# Reshaping a nanobody against a winged helix-turn-helix regulator

The starting design is a nanobody of 118 residues, and the model finds no definite place for it on its target. That target is a winged helix-turn-helix transcriptional regulator from an unclassified Streptomyces, possibly one domain of the full protein. All structures and effects on binding here are a prediction model's estimates, and none has been measured.

Target sequence: MTIAKDGPRLRSVQVADELRKELDAGKYVPGKKMPSIKDLAERFDVAEETVKKGLATLREERRIFSVPNRGHFVVDPDSEAGEATAGREDVLELISALRSEVRELNTRVAQLEERIDSGDA

Starting nanobody: QVQLQESGGGLVQAGGSLRLSCAASGSSGTIINSGWYRQAPGKEREFVAAILSSGSTSYADSVKGRFTISRDNAKNTVYLQMNSLKPEDTAVYYCAVRLDSRPYRYYWGQGTQVTVSS

The predicted pose of the binder on its target:
Amino acid sequence: MTIAKDGPRLRSVQVADELRKELDAGKYVPGKKMPSIKDLAERFDVAEETVKKGLATLREERRIFSVPNRGHFVVDPDSEAGEATAGREDVLELISALRSEVRELNTRVAQLEERIDSGDA
Amino acid sequence: QVQLQESGGGLVQAGGSLRLSCAASGSSGTIINSGWYRQAPGKEREFVAAILSSGSTSYADSVKGRFTISRDNAKNTVYLQMNSLKPEDTAVYYCAVRLDSRPYRYYWGQGTQVTVSS
């Protein structure tokens, strides 16, 4: 997927979207380190700040987490939140799926709002 | 509860081919992602290939052009065709799936050994 060169907010959303697709496809094993900000910036041909914003979005979605001085790591849902019962784990996974859908919708709204704001400015 | 059984591993000379199979049974949901991963001795498990329910495929750079993932929905089985094998492909190969009922949880097979002699 090619990153469009529209304002920094739109590029950071596209970075997050591409990385989310890769996470969903299983490209990054749960618990493993994500590529560095520098490597991702080179890969996507964007500023490192744009990558940082994209990673922050994935961190808010609990798809990755940050370890000081070590970088970002893929969340492993089987190791998170302690030892919930099987029924609790099902509910937590449903909540995660719903949060992902809400994030997708919020991304679409943010893209539309950016276009409206540009026209009003 | 889904259970996975890998097969098709073995010993093969460099340049040879193998076809791995992963049969899924006992599923309580629709498989949305199937993939192959591998782990060489002393190394971390790494991504090899995945196929989504849409038919979209992804490959690790180290295997592109040599490996092909495919799926037979009638047999509920995922395959990994491995051609032009190299000694560095030596590893235990694991099948993994994700279900629509638990889209972030990986269900793993027990693994099948692939050994490529030089």
């Amino acid at each position: 997927m090619t990153i469009a060169k529209d304002g920094p907010r739109l590029r950071s959303v596209q970075v997050a979207d591409e990385l989310r697709k890769e996470l969903d496809a299983g490209k990054y094993v749960p618990g493993k380190k994500m590529p560095s900000i520098k490597d991702l910036a080179e890969r996507f041909d964007v500023a490192e700040e744009t990558v940082k914003k994209g990673l922050a979005t994935l961190r808010e979605e609990r798809r990755i987490f940050s370890v000081p001085n070590r970088g970002h790591f893929v969340v492993d849902p089987d190791s998170e939140a302690g030892e919930a019962t099987a029924g609790r784990e099902d509910v937590l996974e449903l909540i995660s799926a719903l949060r992902s859908e809400v994030r997708e919708l919020n991304t679409r709204v943010a893209q539309l709002e950016e276009r409206i704001d540009s026209g009003d400015a | 509860q889904v259970q996975l059984q890998e097969s098709g591993g073995g010993l093969v000379q460099a340049g040879g081919s193998l076809r791995l199979s992963c049969a899924a049974s006992g599923s309580s949901g629709t498989i949305i992602n199937s993939g192959w991963y591998r782990q060489a001795p002393g190394k971390e498990r790494e991504f090899v290939a995945a196929i989504l329910s849409s038919g979209s495929t992804s490959y690790a750079d180290s295997v592109k052009g040599r490996f092909t993932i495919s799926r037979d929905n009638a047999k509920n089985t995922v395959y990994l065709q491995m051609n032009s094998l190299k000694p560095e492909d030596t590893a235990v190969y694991y099948c993994a799936v994700r279900l629509d009922s638990r889209p972030y949880r990986y269900y793993w097979g027990q693994g099948t050994q692939v050994t490529v002699s030089s």

Residues are numbered sequentially along each chain, not by an antibody scheme. Replacements are always in the nanobody, and each variant is built on and compared with the current lead, the best design so far.

## The binding loops

The first variant changes N to K at position 33 in CDR1, along with R to K at position 98 and R to L at position 102 in CDR3. With the starting design unplaced, none of the old residues has a known partner. The combination is predicted to weaken binding. Its placement is uncertain too, so no contacts explain the result.

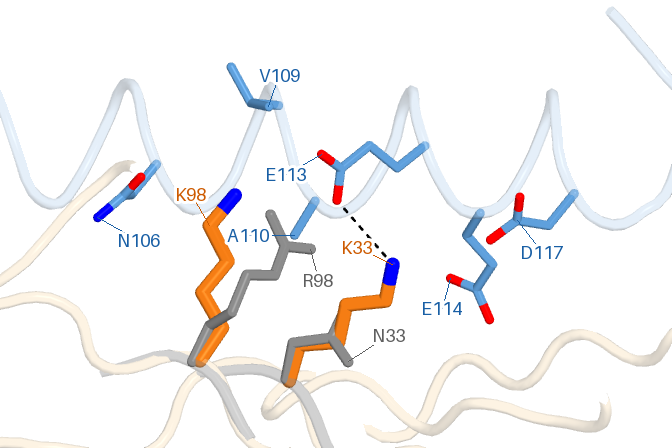
N33K and R98K near target V109, E113 and E114 in overlaid models, with old side chains gray, new ones orange and target residues blue. Dashes in these pictures mark polar contacts in a single prediction; the text follows the consensus of the predictions, so the two can differ.

The next variant takes N to R at position 33, S to T at position 56 in CDR2 and L to T at position 99 in CDR3, all sites without reliable contacts. Predicted binding weakens, and the nanobody remains unsettled. Both variants so far put a positive charge at position 33, but neither tests it alone.

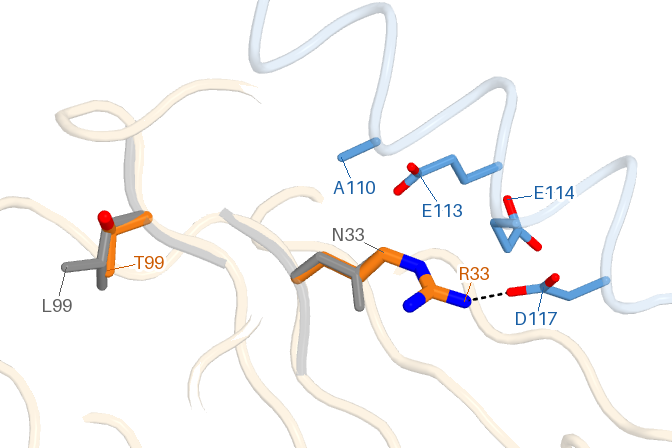
N33R and L99T in overlaid models, with target A110, E113, E114 and D117.

A single replacement follows, S to F at position 101, where the CDR3 serine has no established contact. This is expected to weaken binding. The added aromatic ring brings no dependable binding mode, and the starting design remains the current lead.

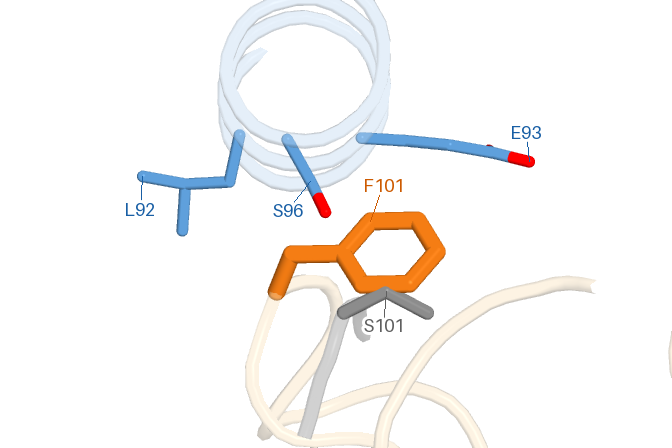
S101F with target L92, E93 and S96.

## CDR2 and CDR3

Two small CDR2 residues, neither with a known partner, change together: A to T at position 50 and S to Y at position 58. The pair is predicted to strengthen binding, and both replacements enter the current lead.

The nanobody now has a defined site, where a target helix runs into a loop. Its T50 rests against target A25 and hydrogen-bonds to that residue's backbone, while its Y58 also lies against A25. An alanine at a helix end can offer both a small nonpolar surface and accessible backbone, which plausibly suits this pair. Their separate contributions are unknown.

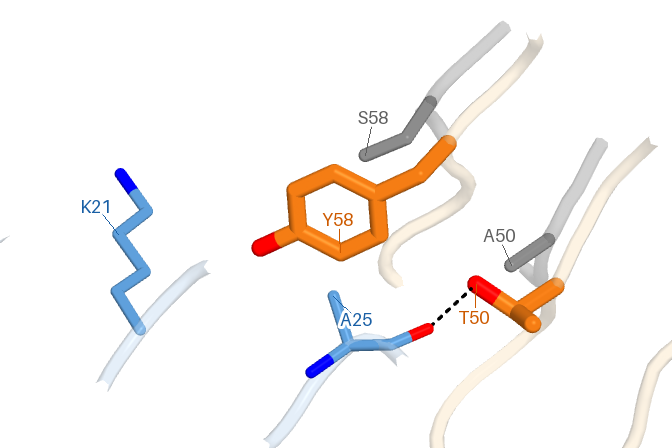
A50T and S58Y with target K21 and A25.

Next come L to D at position 52 and Y to I at position 104. The leucine only grazes target D24 and A25, and the tyrosine lies against target R63. The model predicts weaker binding, and the nanobody's placement becomes uncertain. An aspartate near D24 may be repelled, and isoleucine lacks a flat ring to lay against arginine. Either could be responsible.

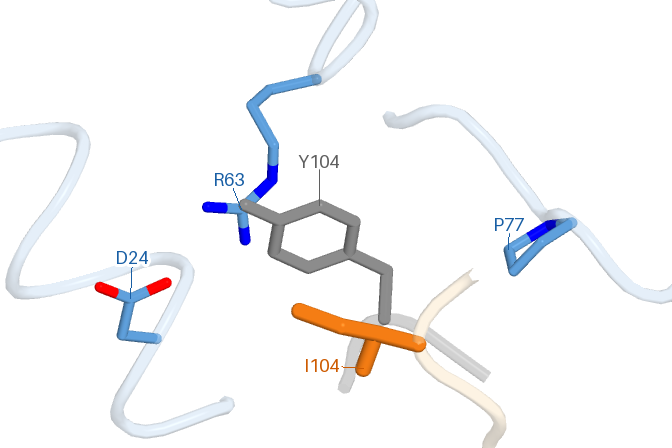
Y104I overlaid on the earlier design's pose, with target D24, R63 and P77.

Within CDR3, a variant combines R to L at position 98, Y to T at position 104 and R to D at position 105. The nanobody's R98 touches target D24 and hydrogen-bonds to its backbone, despite sitting near the positive R63. Y104 rests on R63, and R105 meets target D78 in a salt bridge.

Predicted binding weakens greatly, and no reliable pose remains. Leucine cannot make a side-chain hydrogen bond, threonine has no ring, and aspartate would face D78 with the same charge. These likely costs cannot be separated here.

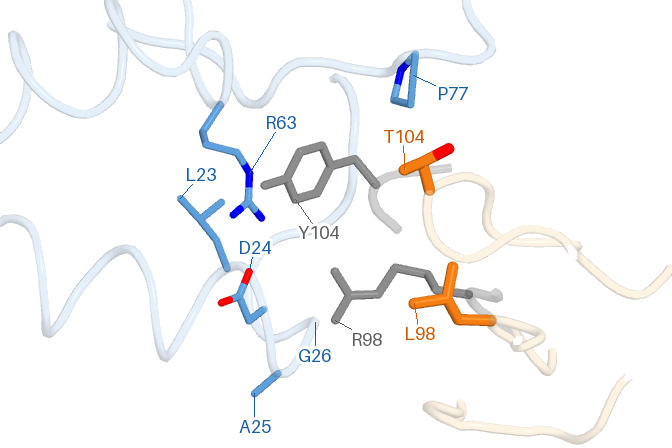
Y104T and R98L overlaid on the earlier design's pose, with target L23, D24 and R63.

Another CDR3 variant changes R to Q at position 102, Y to H at position 104 and Y to N at position 106. The arginine has no lasting contact, while the tyrosines lie against target R63 and P30, respectively. Together the replacements are predicted to strengthen binding greatly, and the current lead takes all three.

H104 and N106 keep the same partners, and Q102 still has none. The nanobody's R98 now hydrogen-bonds to the backbone of target L23 and no longer presses against D24. Smaller side chains may let CDR3 settle more comfortably, though the contacts do not show which replacement matters.

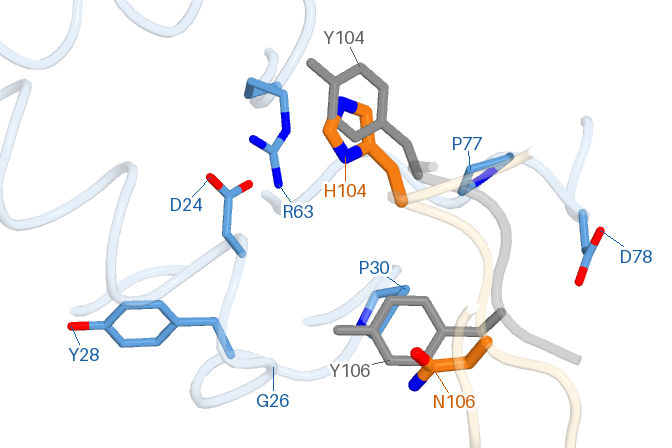
Y104H and Y106N with target D24, P30, R63 and D78.

The histidine resting against target R63 is then changed alone, H to D at position 104. The prediction is much weaker binding. The aspartate does form a salt bridge with R63, but it also sits near the negative target D24, and the nanobody's Y58 loses its contact with target K21. Repulsion and the loss of the ring probably outweigh the new ion pair. A charge has to suit all of its neighbors.

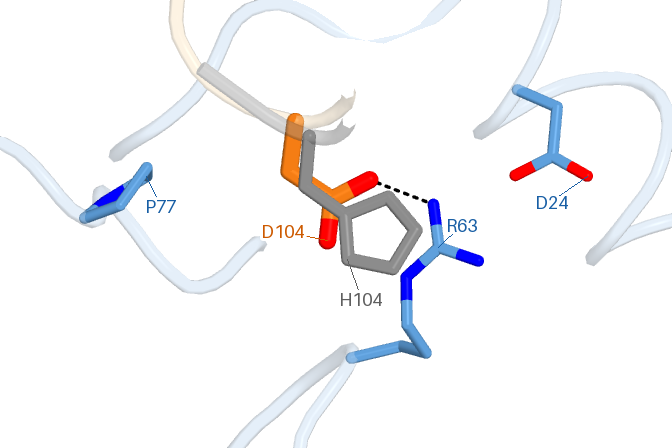
H104D with target D24, R63 and P77.

## CDR1 and CDR2 at the helix end

Three replacements surround target A25: N to M at position 33, T to Y at position 50 and Y to W at position 58. The asparagine hydrogen-bonds to the backbone of target D24 and A25, the threonine bonds to that of A25, and the tyrosine touches K21 and A25.

This variant is expected to bind far more weakly, and the model cannot place it with confidence. All three side chains grow, so crowding is a plausible cause, as is the loss of the original hydrogen bonds.

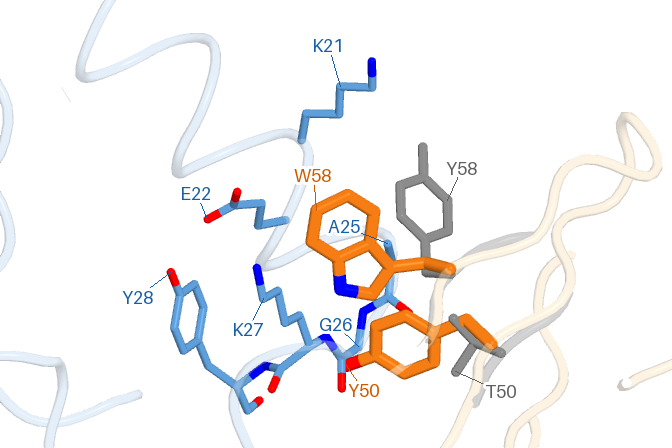
Y58W and T50Y overlaid on the earlier design's pose, with target K21, A25, G26 and K27.

The next variant changes only N to L at position 33, the residue that hydrogen-bonds to the backbone of target D24 and A25. Predicted binding strengthens, making this the current lead.

Leucine gives up those bonds and nestles against A25, while the nanobody's Y58 leaves K21 and now lies against A25 and K27. Nonpolar contact seems worth more here than hydrogen bonds that water could also supply. The methionine tried earlier is nonpolar too, but its companion replacements obscure its own effect.

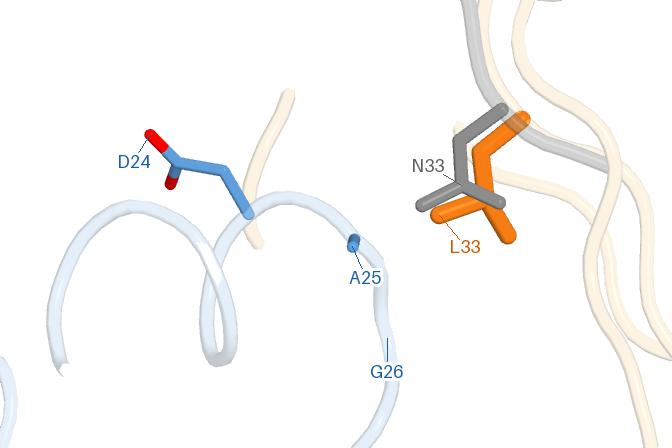
N33L with target D24, A25 and G26.

In CDR2, T to I at position 50 is paired with L to I at position 52. The threonine bonds to the backbone of target A25, and the leucine just brushes D24 and A25. Binding is predicted to weaken sharply, with no dependable pose left. Isoleucine keeps threonine's branching but lacks its hydroxyl, so the lost hydrogen bond is a likely cause. The altered shape at position 52 may also contribute.

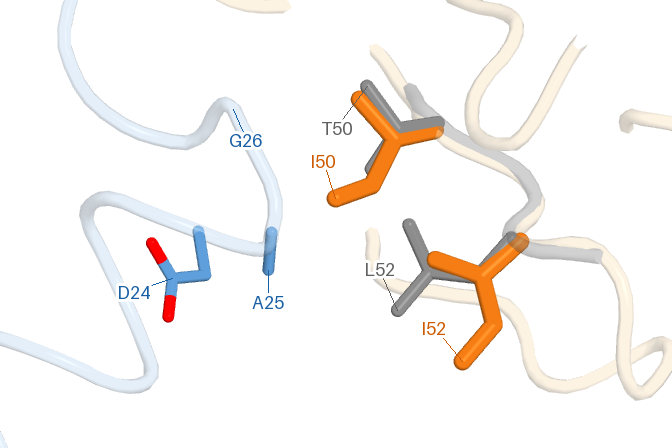
L52I and T50I overlaid on the earlier design's pose, with target D24, A25 and G26.

## Positions 58 and 98 and the surrounding interface

One variant combines Y to E at position 58, R to H at position 98 and R to K at position 105. Y58 lies against target A25 and K27, R98 bonds to the L23 backbone near R63, and R105 touches P77 and D78, forming a salt bridge with the latter.

Much weaker binding is predicted, and the placement becomes unreliable. Lysine keeps the charge at position 105, so suspicion falls more on the missing ring at 58 and the shorter reach at 98, though no replacement is isolated.

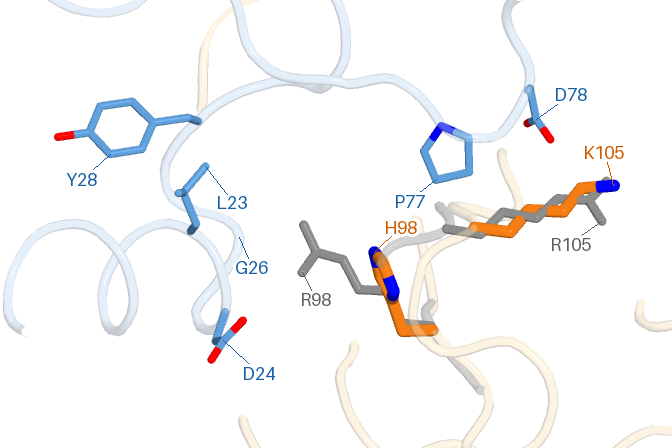
R98H and R105K overlaid on the earlier design's pose, with target L23, D24, P77 and D78.

Next, Y to D at position 58 accompanies H to Y at position 104. The old residues rest on target A25 and K27, and on R63, respectively. The pair weakens predicted binding, though the nanobody keeps a defined pose.

D58 touches K27 but no longer A25, Y104 still meets R63, and the nanobody's T50 gains contact with target G26. Uncovering A25 may be the cost, but the return to tyrosine at 104 could share the blame.

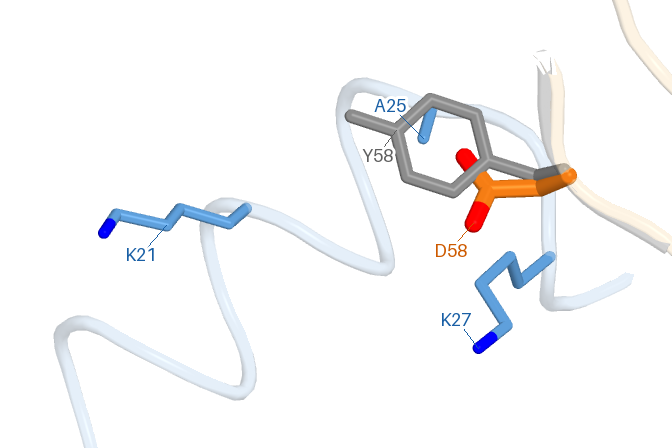
Y58D with target K21, A25 and K27.

Another pairing is Y to M at position 58 with R to H at position 98, removing the ring against target A25 and K27 and the arginine bonded to the L23 backbone. A large loss of binding is predicted, and the pose becomes uncertain. Flexible methionine may be a poor substitute for a flat ring, and histidine may fall short of L23.

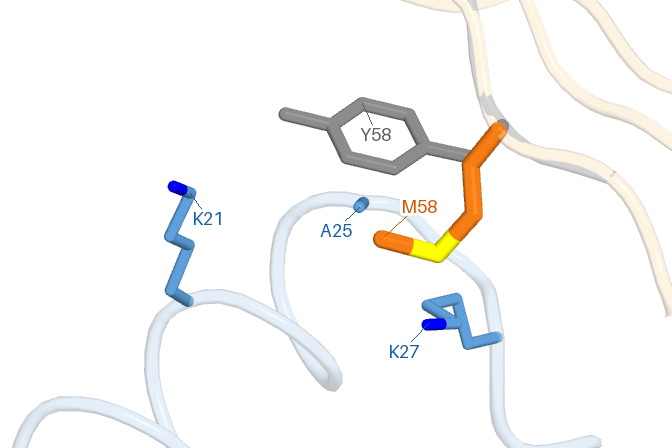
Y58M overlaid on the earlier design's pose, with target K21, A25 and K27.

The tyrosine against target A25 and K27 is now replaced alone, Y to R at position 58. This too is predicted to weaken binding greatly, and no firm placement survives. Arginine probably covers A25 less well while bringing a positive charge toward target K21 and K27.

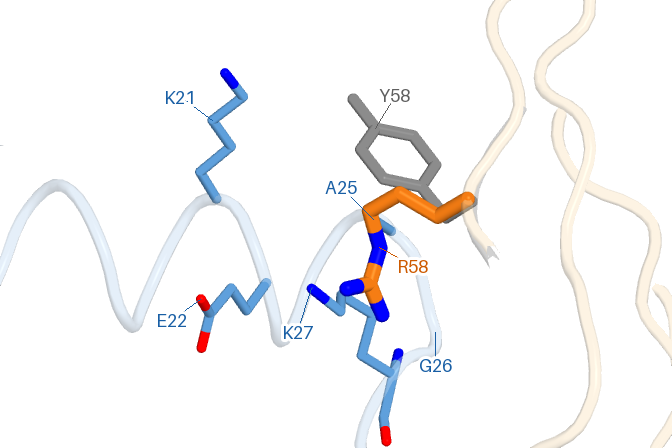
Y58R overlaid on the earlier design's pose, with target K21, A25 and K27.

In CDR3 comes R to N at position 98, where the arginine bonds to the target L23 backbone and sits near the like-charged R63. Predicted binding falls steeply, and the model no longer settles on a pose. Removing an apparent repulsion is not enough. Asparagine, like the leucine and histidine tried here, is shorter than arginine, which suggests that reaching the backbone matters more.

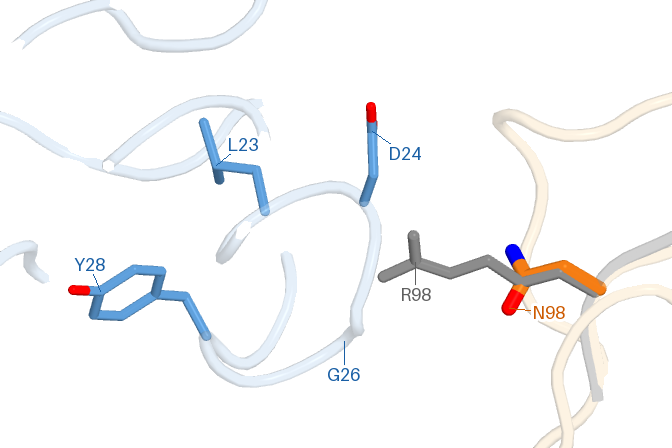
R98N overlaid on the earlier design's pose, with target L23, D24, G26 and Y28.

## What this target wants from a binder

The best design carries L33, T50, Y58, Q102, H104 and N106. It is predicted to bind far more strongly than the starting nanobody, and the model is confident of its interface.

Final nanobody: QVQLQESGGGLVQAGGSLRLSCAASGSSGTIILSGWYRQAPGKEREFVATILSSGSTYYADSVKGRFTISRDNAKNTVYLQMNSLKPEDTAVYYCAVRLDSQPHRNYWGQGTQVTVSS

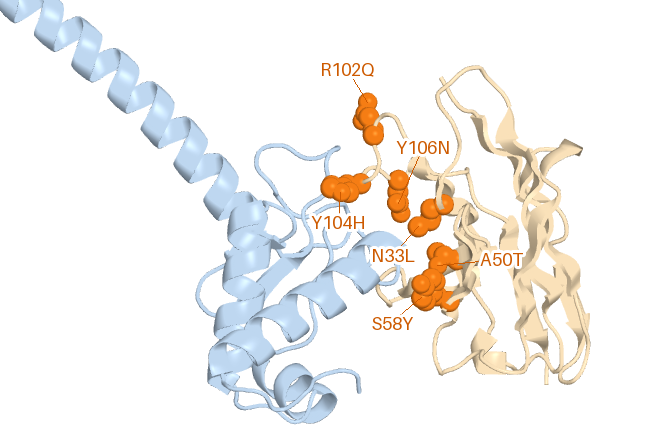
The whole final complex, with the target pale blue, the nanobody pale orange and side chains that differ from the start as orange spheres.

The predictions favor a binder that wraps the helix end around target A25, with nonpolar leucine at position 33, a small hydrogen-bonding threonine at 50 and a tyrosine ring at 58. The nanobody framework, which was never varied, covers the adjoining target loop. Y37 bonds to the G26 backbone and touches V29, F47 lies against G26 and K27, and E44 meets K32.

In CDR3, the predictions favor a long arginine at 98 to reach the target L23 backbone. Histidine at 104 against R63, asparagine at 106 against P30 and arginine at 105 paired with D78 complete the interface, though their individual merits are less certain.

The predictions argue against shortening position 98, putting arginine at 58, placing aspartate at 104 near target D24, or enlarging several residues around A25 at once. Variants that give up the threonine at 50 also fare poorly, though always alongside other replacements. On this surface, shape and backbone contact appear to be better guides than pairing opposite charges.